This site on a cupin type-2 domain-containing protein posed a mixed chemical problem: hydrophobic side chains lay among carboxylates, histidines and an arginine. A binder had to cover the nonpolar surface without stripping water from charged groups and leaving them unpaired.

Target sequence: MRPEYGVLVCRLLEHLPKPVATGFGTSIVEVVPGGAVDLHSHHEHELWVLISGSGLFEADGQTTPVTGTMLFYIAPHQMHAIRNTDPEISLNFLSMWWD

Starting antibody Fv: VH: EVQLVESGGGLVQPGGSLRLSCAASGFRIKFFFINWVRQAPGKGLEWVGEIESERLGSTTHYAESVKGRFTISRDDSKNSLYLQMNSLKTEDTAVYYCARPNFVLISGRRRKFGFAPWGQGTTVTVSS VL: DIVMTQTPLSLSVTPGQPASISCKSSQSLVDSDGNTYLNWVLQKPGQSPQRLIYEVSNRYSGVPDRFSGSGSGTDFTLKISRVEAEDVGVYYCMQLLELLTFGQGTKLEIK

Predicted structure:
């Protein structure tokens, strides 16, 4: 993963030994303590699968605590965010997106 | 809730020195880039410099107008950032803000999104 | 450094009337990913800057739909369809492509 600001992303399919035409992209995402993926929207469908850590997921004005293994579906143009409210532990999730 | 609070402003003579502080709460500054931005009286916003996260070696970058005179540093034990200002000039008179960048995730890429929070600012006056 | 030039530097507008602010950059703000890193911020009297528009035309959460942004490459515009009293302040364009730079600001007043 590339260490940068409060959000780090590692795109997974580009690391495969041979190109694979999947129709979707996928990444591992780390949100550092106190970091966030800020509230926004985009045209892609997206899934977020929690790997480790905890925080707050927000979609369409609704906030959901993130604990354990959880899955969030994000529809096209749906406003969404996730915040890592833990002072010491990173929040990690798998992201998948497609059109 | 994340916050940044500046302090340490005051009156200083040309050629003098002053050290500003930016205290963070609700997040650890060592994980983030933090920027200093200033605003001279009746003037617009001007970027002063930035410090990169600890993971990137805490590298600093400065506007040409302050390079060699200002130094940004971080004290992770106090969750605070500092702007050391030396050889001050009257044109350094301004309100000084610290600000944290924001990001979003689109198509598996981190995208720059702006800055929040900003601190409330601390005033530096350089005059004889 | 990328120079950002705003016009006008001052606007006086009757409530309910439109306002338009131009911002020009000294070079393209399009990154290699095809996105344009031009934002607008508002500084209300006595306050620190607040986020308004990102990537040319996208409103941040909570920004009224009377605010709209447009433009491409080096030429950008912020429009307010019907100015309200709460819209007074100084509007800045800013670029995030390289080391952060701002326009000079446009002061909006109610007449």

Every structure and binding effect here came from a predictive model, and none was measured. H: and L: mark the antibody's heavy and light chains, each numbered sequentially, and target residues have no prefix. Each mutant was compared with the template, meaning the best design up to that point.

## H:Pro101 to Val

Replacing H:Pro101 with Val gave a large predicted loss. This proline, near the start of CDR-H3, had only grazed target Tyr5, yet the mutant could not be placed reliably on the target. So slight a contact did not explain the result; the proline may have helped set the loop's shape.

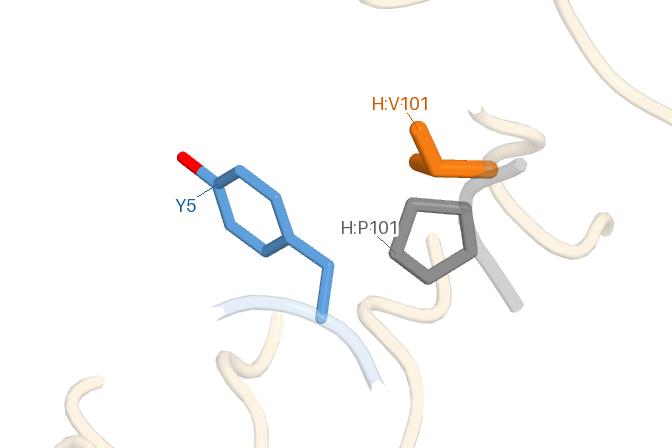
H:Pro101 to Val, with the old side chain in gray, the new one in orange and target Tyr5 in blue. These views use one predicted model apiece and draw its polar contacts as dashes; the discussion ignores those that don't recur across predictions.

## H:Arg110 to Pro

H:Arg110 to Pro, also in CDR-H3, was predicted to improve binding and became the template. The arginine had lain against Glu4, Tyr5 and Val7, forming a salt bridge with Glu4, whereas proline rested on Val9. Elsewhere, H:Arg109 gained a salt bridge to Glu14 and H:Ile106 lost its packing against His40. Proline restricts the backbone, which may have been worth more here than the ion pair it displaced.

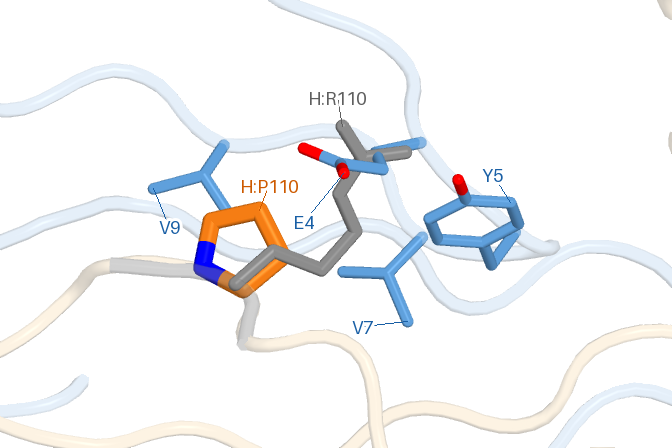
H:Arg110 to Pro, with target Glu4, Tyr5, Val7 and Val9.

## H:Phe31, H:Arg55 and H:Ser107

The combination of H:Phe31 to Val, H:Arg55 to Tyr and H:Ser107 to Tyr ranked far worse. In the template, H:Phe31 covered Val32 and Pro33, and H:Arg55 touched Leu8 and paired with Glu30. H:Ser107 sat against Trp97 and hydrogen-bonded to Glu44 and, through its backbone, Arg11. With all three heavy-chain CDRs altered and no dependable pose, no single replacement could be blamed.

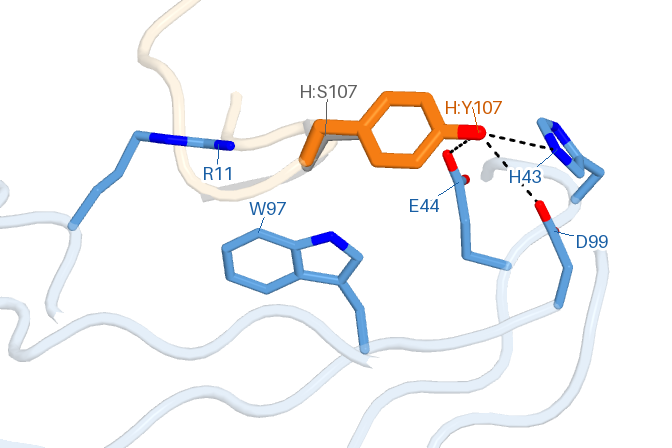
H:Ser107 to Tyr, with target Arg11, His43, Glu44, Trp97 and Asp99.

## H:Arg28, H:Leu56 and H:Arg109

Together, H:Arg28 to Gln, H:Leu56 to Glu and H:Arg109 to Ser left the ranking about the same and were not kept. H:Gln28 traded a salt bridge with Glu88 for a hydrogen bond to the Pro87 backbone, while H:Glu56 lay more fully against Pro3. H:Ser109 gave up the Glu14 salt bridge but also removed a positive charge beside Arg11, so the effects may have cancelled.

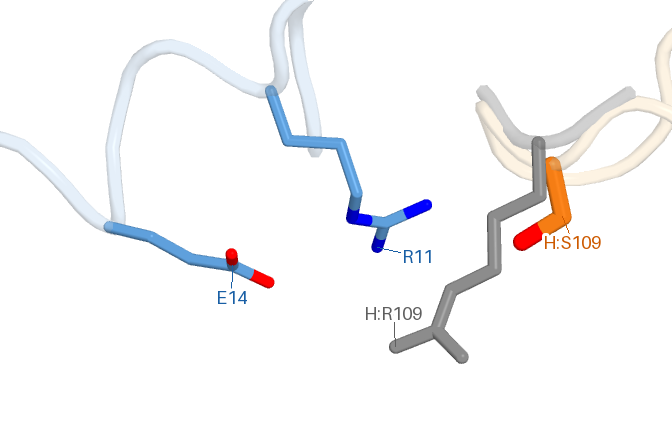
H:Arg109 to Ser, with target Arg11 and Glu14.

## H:Phe113 to Gly

The calculation disfavored H:Phe113 to Gly. The ring had leaned on Asp38, and glycine kept no consistent contact. New backbone hydrogen bonds to Gly6 and Gly34 appeared elsewhere, but H:Arg109 lost its contacts with Arg11 and Glu14. Removing the ring probably cost packing and may also have loosened CDR-H3.

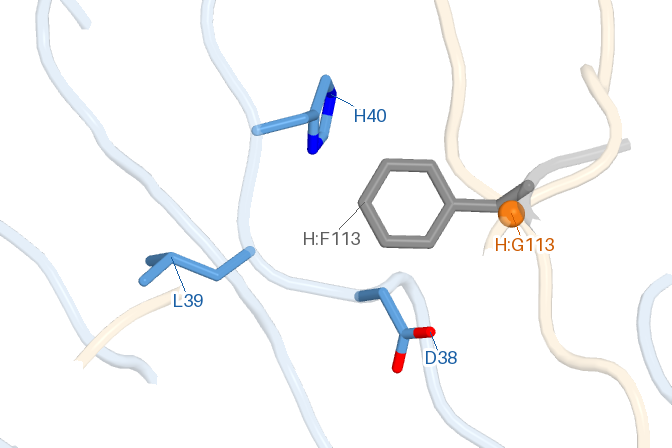
H:Phe113 to Gly, with target Asp38, Leu39 and His40.

## H:Arg55 to Lys

H:Arg55 to Lys in CDR-H2 brought no clear predicted gain or loss, so arginine stayed. Lysine preserved both the Leu8 contact and the Glu30 salt bridge, suggesting that either long, positive side chain could serve. The bridge between H:Arg109 and Glu14 disappeared without evident cost.

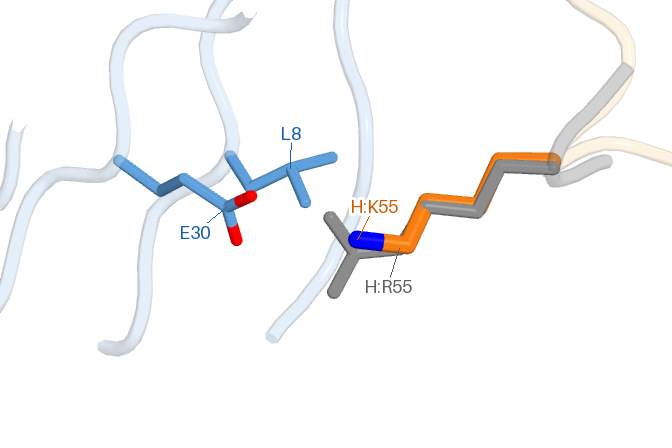
H:Arg55 to Lys, with target Leu8 and Glu30.

## H:Arg109 to Gly

The H:Arg109 to Gly mutant ranked about level with the template and was not adopted. Glycine merely brushed Val9 and Arg11, while the neighboring H:Gly108 backbone gained a hydrogen bond to Ser27. As with serine, losing the attraction to Glu14 may have been offset by relieving repulsion from Arg11.

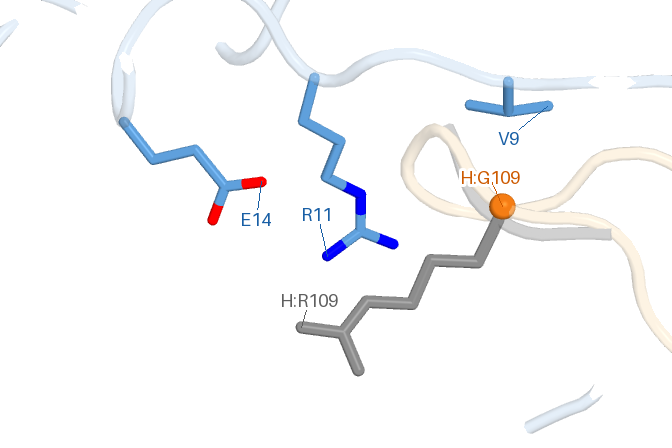
H:Arg109 to Gly, with target Val9, Arg11 and Glu14.

## H:Asn102, H:Leu105 and H:Lys112

A mutant carrying H:Asn102 to Tyr, H:Leu105 to Trp and H:Lys112 to Gln was much less likely to bind, by the model. H:Asn102 had skimmed Asp38, H:Leu105 had nestled among Val29, Val37 and Phe93, and H:Lys112 had hydrogen-bonded to Tyr5. No trustworthy complex emerged. Tryptophan may have overfilled the leucine's hydrophobic niche, although that replacement was never tested alone.

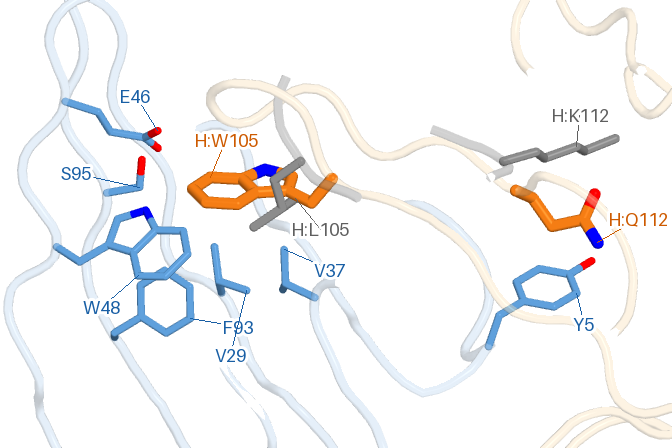
H:Leu105 to Trp and H:Lys112 to Gln, with target residues including Tyr5, Val29, Val37 and Phe93.

## H:Phe103 to Tyr

H:Phe103 to Tyr left predicted binding essentially unchanged, and the template was retained. Phenylalanine had contacted Tyr5, Val7, Ala36 and Val37 while its backbone hydrogen-bonded to that of Asp38. Tyrosine instead met Val32, with the antibody in a different pose. The similar ranking therefore did not show that the original site tolerated a hydroxyl.

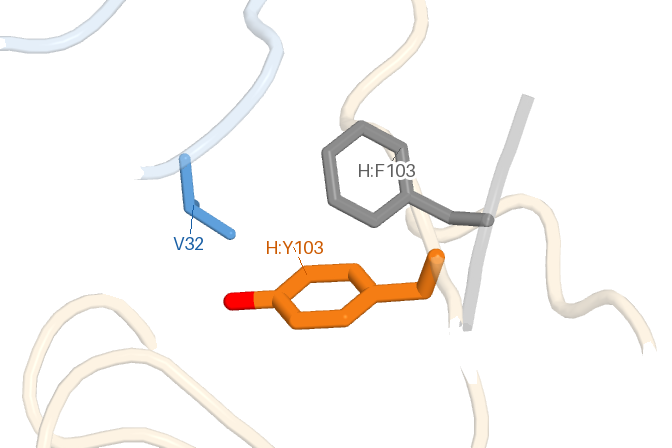
H:Phe103 to Tyr with target Val32, the old binder overlaid on the new pose.

## H:Phe103, H:Ser107 and H:Gly108

Combining H:Phe103 to Tyr with H:Ser107 to Gly and H:Gly108 to Arg was predicted to impair binding. The pose changed again, with H:Tyr103 on Val32. H:Gly107 made a backbone hydrogen bond with Ile28 in place of serine's contacts with Arg11, Glu44 and Trp97, and H:Arg108 found no lasting partner. Since tyrosine alone had been neutral, the other two replacements probably contributed the loss, singly or together.

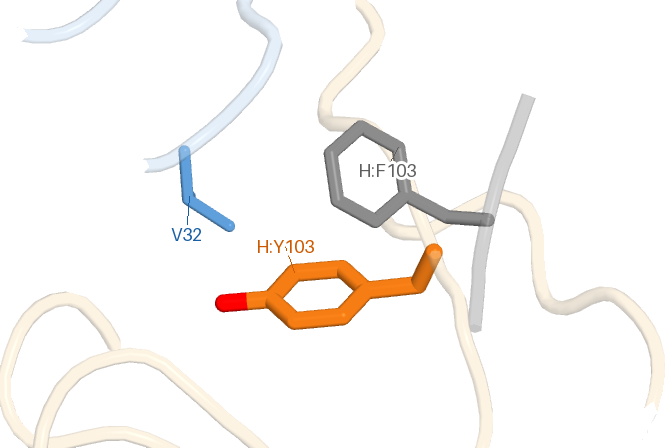
H:Phe103 to Tyr in the triple mutant with target Val32, the old binder overlaid on the new pose.

## H:Ser107 to Arg

H:Ser107 to Arg produced a predicted gain and was carried forward. Serine had hydrogen-bonded to Glu44 and, through its backbone, Arg11. Arginine kept the packing against Trp97 and formed salt bridges with both Glu44 and Asp99. Its reach and positive charge appeared well suited to two carboxylates beside an aromatic ring.

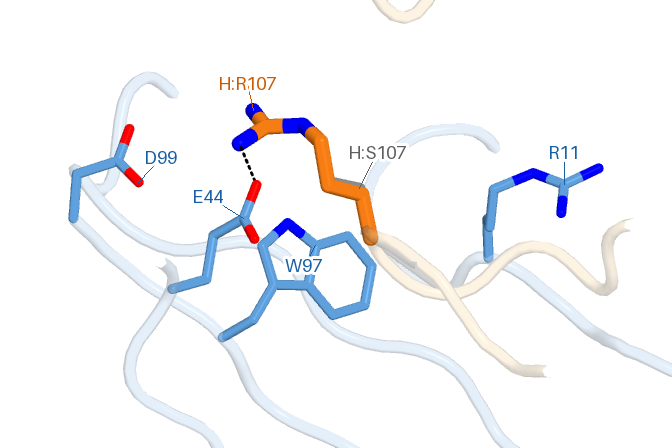
H:Ser107 to Arg, with target Arg11, Glu44, Trp97 and Asp99.

## L:Tyr54 to Gln

The framework replacement L:Tyr54 to Gln was strongly disfavored by the calculation. Both residues made only glancing contacts around Leu39 and His40, but the pose shifted. H:Asn102 gained hydrogen bonds to Ala36 and Asp38, while H:Phe103 came away from Val7 and Ala36, and H:Arg55 from Leu8. The local contacts did not account for the loss, which may have arisen through that shift.

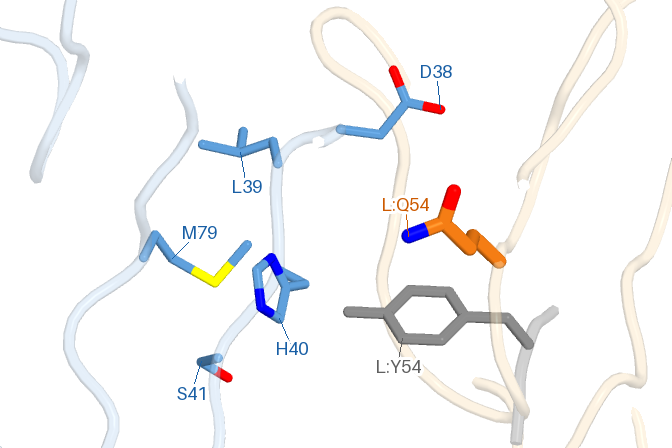
L:Tyr54 to Gln, with target Asp38, Leu39, His40, Ser41 and Met79.

## H:Arg107, H:Gly108 and H:Phe113

H:Arg107 to Phe, H:Gly108 to Tyr and H:Phe113 to Lys together caused a large predicted loss, with no credible pose. The template residues had paired with Glu44 and Asp99, hydrogen-bonded to Ser27, and rested on Asp38, respectively. Phenylalanine could not supply the salt bridges, and two adjacent rings may have crowded the loop tip, but the individual effects remained unresolved.

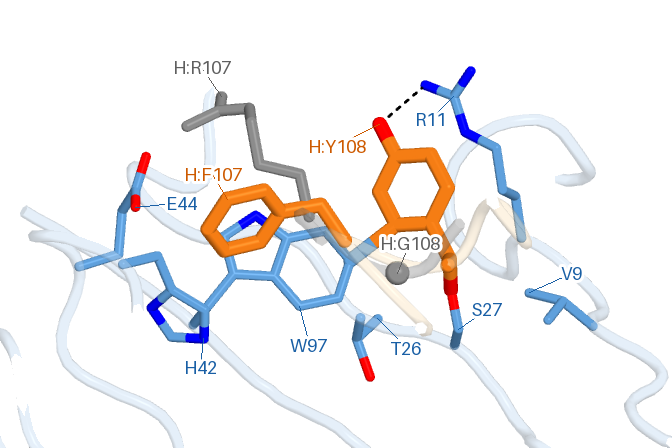
H:Arg107 to Phe and H:Gly108 to Tyr, with target residues including Arg11, Ser27, Glu44 and Trp97.

## H:Phe31, H:Phe33 and L:Tyr54

With H:Phe31 to Tyr, H:Phe33 to Tyr and L:Tyr54 to Thr, the design ranked better, and all three entered the template. The CDR-H1 rings kept their partners, H:Tyr31 on Val32 and Pro33 and H:Tyr33 on Tyr5, while L:Thr54 had no persistent target contact. H:Phe113 gained packing against His40, and H:Phe103 lost it against Val37. These small changes neither explained the gain nor singled out a replacement.

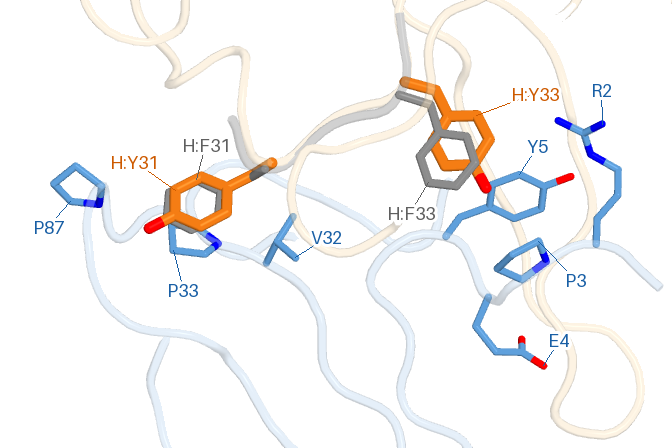
H:Phe31 to Tyr and H:Phe33 to Tyr, with target residues including Tyr5, Val32 and Pro33.

## H:Phe103 to Tyr, revisited

On the updated template, H:Phe103 to Tyr ranked far worse. Once more tyrosine lay on Val32 in a different pose, abandoning the Tyr5 contact and the backbone hydrogen bond with Asp38. Plausibly, the intervening replacements had improved the original pose, so leaving it now carried a cost.

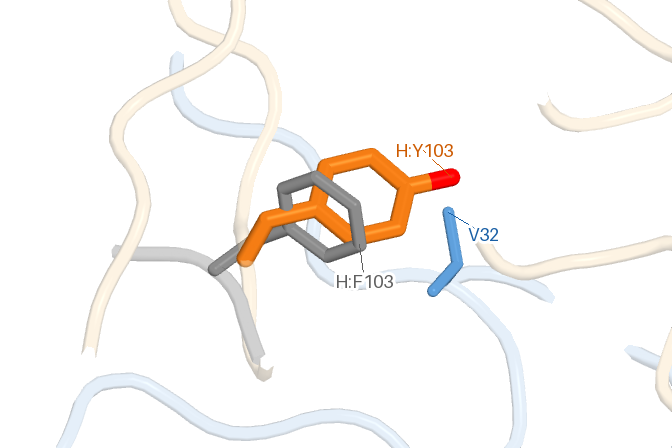
H:Phe103 to Tyr and target Val32, with the old binder superimposed on the new pose.

## H:Arg107, H:Pro110 and H:Phe113

Two reversions, H:Arg107 to Ser and H:Pro110 to Arg, plus H:Phe113 to Tyr, were predicted to impair binding severely. H:Arg110 recovered its Glu4 salt bridge, and H:Tyr113 hydrogen-bonded to the Leu39 backbone. However, the salt bridges to Glu44, Asp99 and Glu30 were gone, as was the contact between H:Leu105 and Phe93. Undoing two earlier gains was the likeliest cause, leaving the tyrosine's own effect unknown.

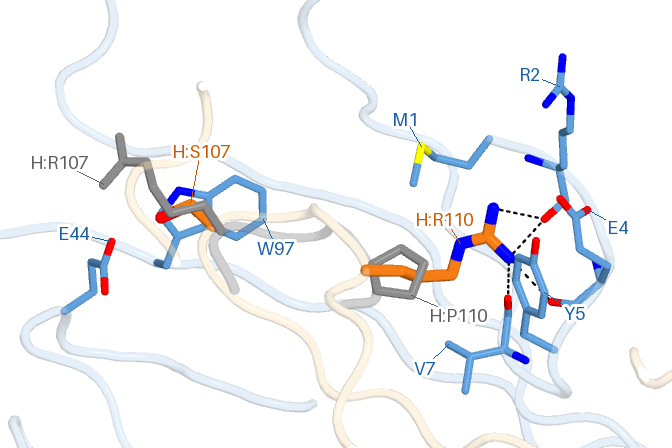
H:Pro110 to Arg and H:Arg107 to Ser, with target residues including Arg2, Glu4, Val7, Glu44 and Trp97.

## H:Gly108 to Gln

H:Gly108 to Gln made the antibody much less likely to bind, by the model. Glycine had lightly touched Val9, Ser27 and Trp97, whereas glutamine hydrogen-bonded to Arg11, Ser27, Ser95 and Trp97. Meanwhile, H:Leu105 lost its packing with Phe93, H:Arg109 with Arg11, and H:Pro110 with Val7. Making room for the side chain may have disturbed neighboring contacts that mattered more than the new hydrogen bonds.

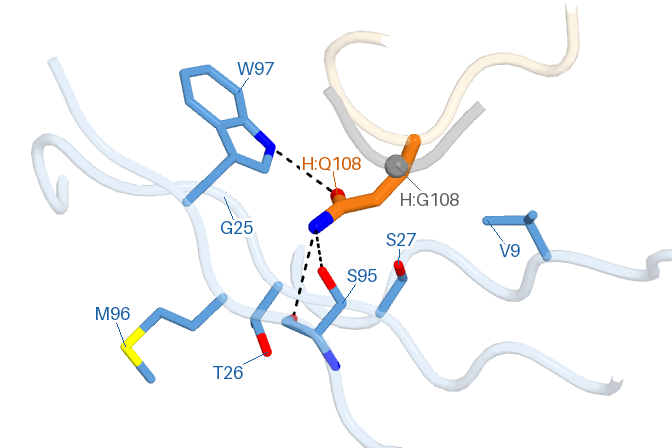
H:Gly108 to Gln, with target residues including Val9, Thr26, Ser27, Ser95 and Trp97.

## The resulting design and its interface

The best design carried H:Phe31 to Tyr, H:Phe33 to Tyr, H:Ser107 to Arg, H:Arg110 to Pro and L:Tyr54 to Thr. It ranked far better than the start, and its interface was predicted with confidence.

Final sequence: VH: EVQLVESGGGLVQPGGSLRLSCAASGFRIKYFYINWVRQAPGKGLEWVGEIESERLGSTTHYAESVKGRFTISRDDSKNSLYLQMNSLKTEDTAVYYCARPNFVLIRGRPRKFGFAPWGQGTTVTVSS VL: DIVMTQTPLSLSVTPGQPASISCKSSQSLVDSDGNTYLNWVLQKPGQSPQRLITEVSNRYSGVPDRFSGSGSGTDFTLKISRVEAEDVGVYYCMQLLELLTFGQGTKLEIK

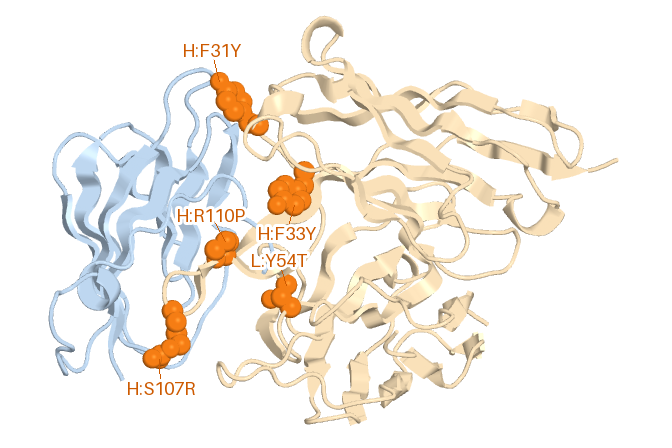
The final complex, with the target in pale blue, the binder in pale orange and side chains that differ from the start as orange spheres.

The predictions favored an interface carried mainly by CDR-H3. Its hydrophobic stretch placed H:Phe103 on Tyr5, H:Val104 on Asp38 and His40, H:Leu105 on Val29 and Phe93, and H:Ile106 on His42, with backbone hydrogen bonds to Asp38 and His40. The clearest preferences, each isolated by a single replacement, were arginine at H:107 for Glu44, Asp99 and Trp97, proline at H:101 and H:110, glycine at H:108, and phenylalanine over glycine at H:113.

Around that loop, the favored design used aromatic rings at H:31 to H:33 to cover Tyr5 and the stretch from Val32 to Gly35. It also paired target carboxylates with positive residues: Glu30 with H:Arg55, where lysine served about as well, and Asp38 with L:Arg51, which was never varied. H:109 tolerated losing its arginine.

The calculations argued against tyrosine at H:103, which came with a different pose every time, and against glutamine at H:108 or L:54. More tentatively, since they appeared only in combinations, they disfavored aromatic residues at H:105, H:107 and H:108. Overall, they rewarded matching the acidic patch while preserving the fit of CDR-H3, and extra hydrogen bonds alone were no assurance of a predicted gain.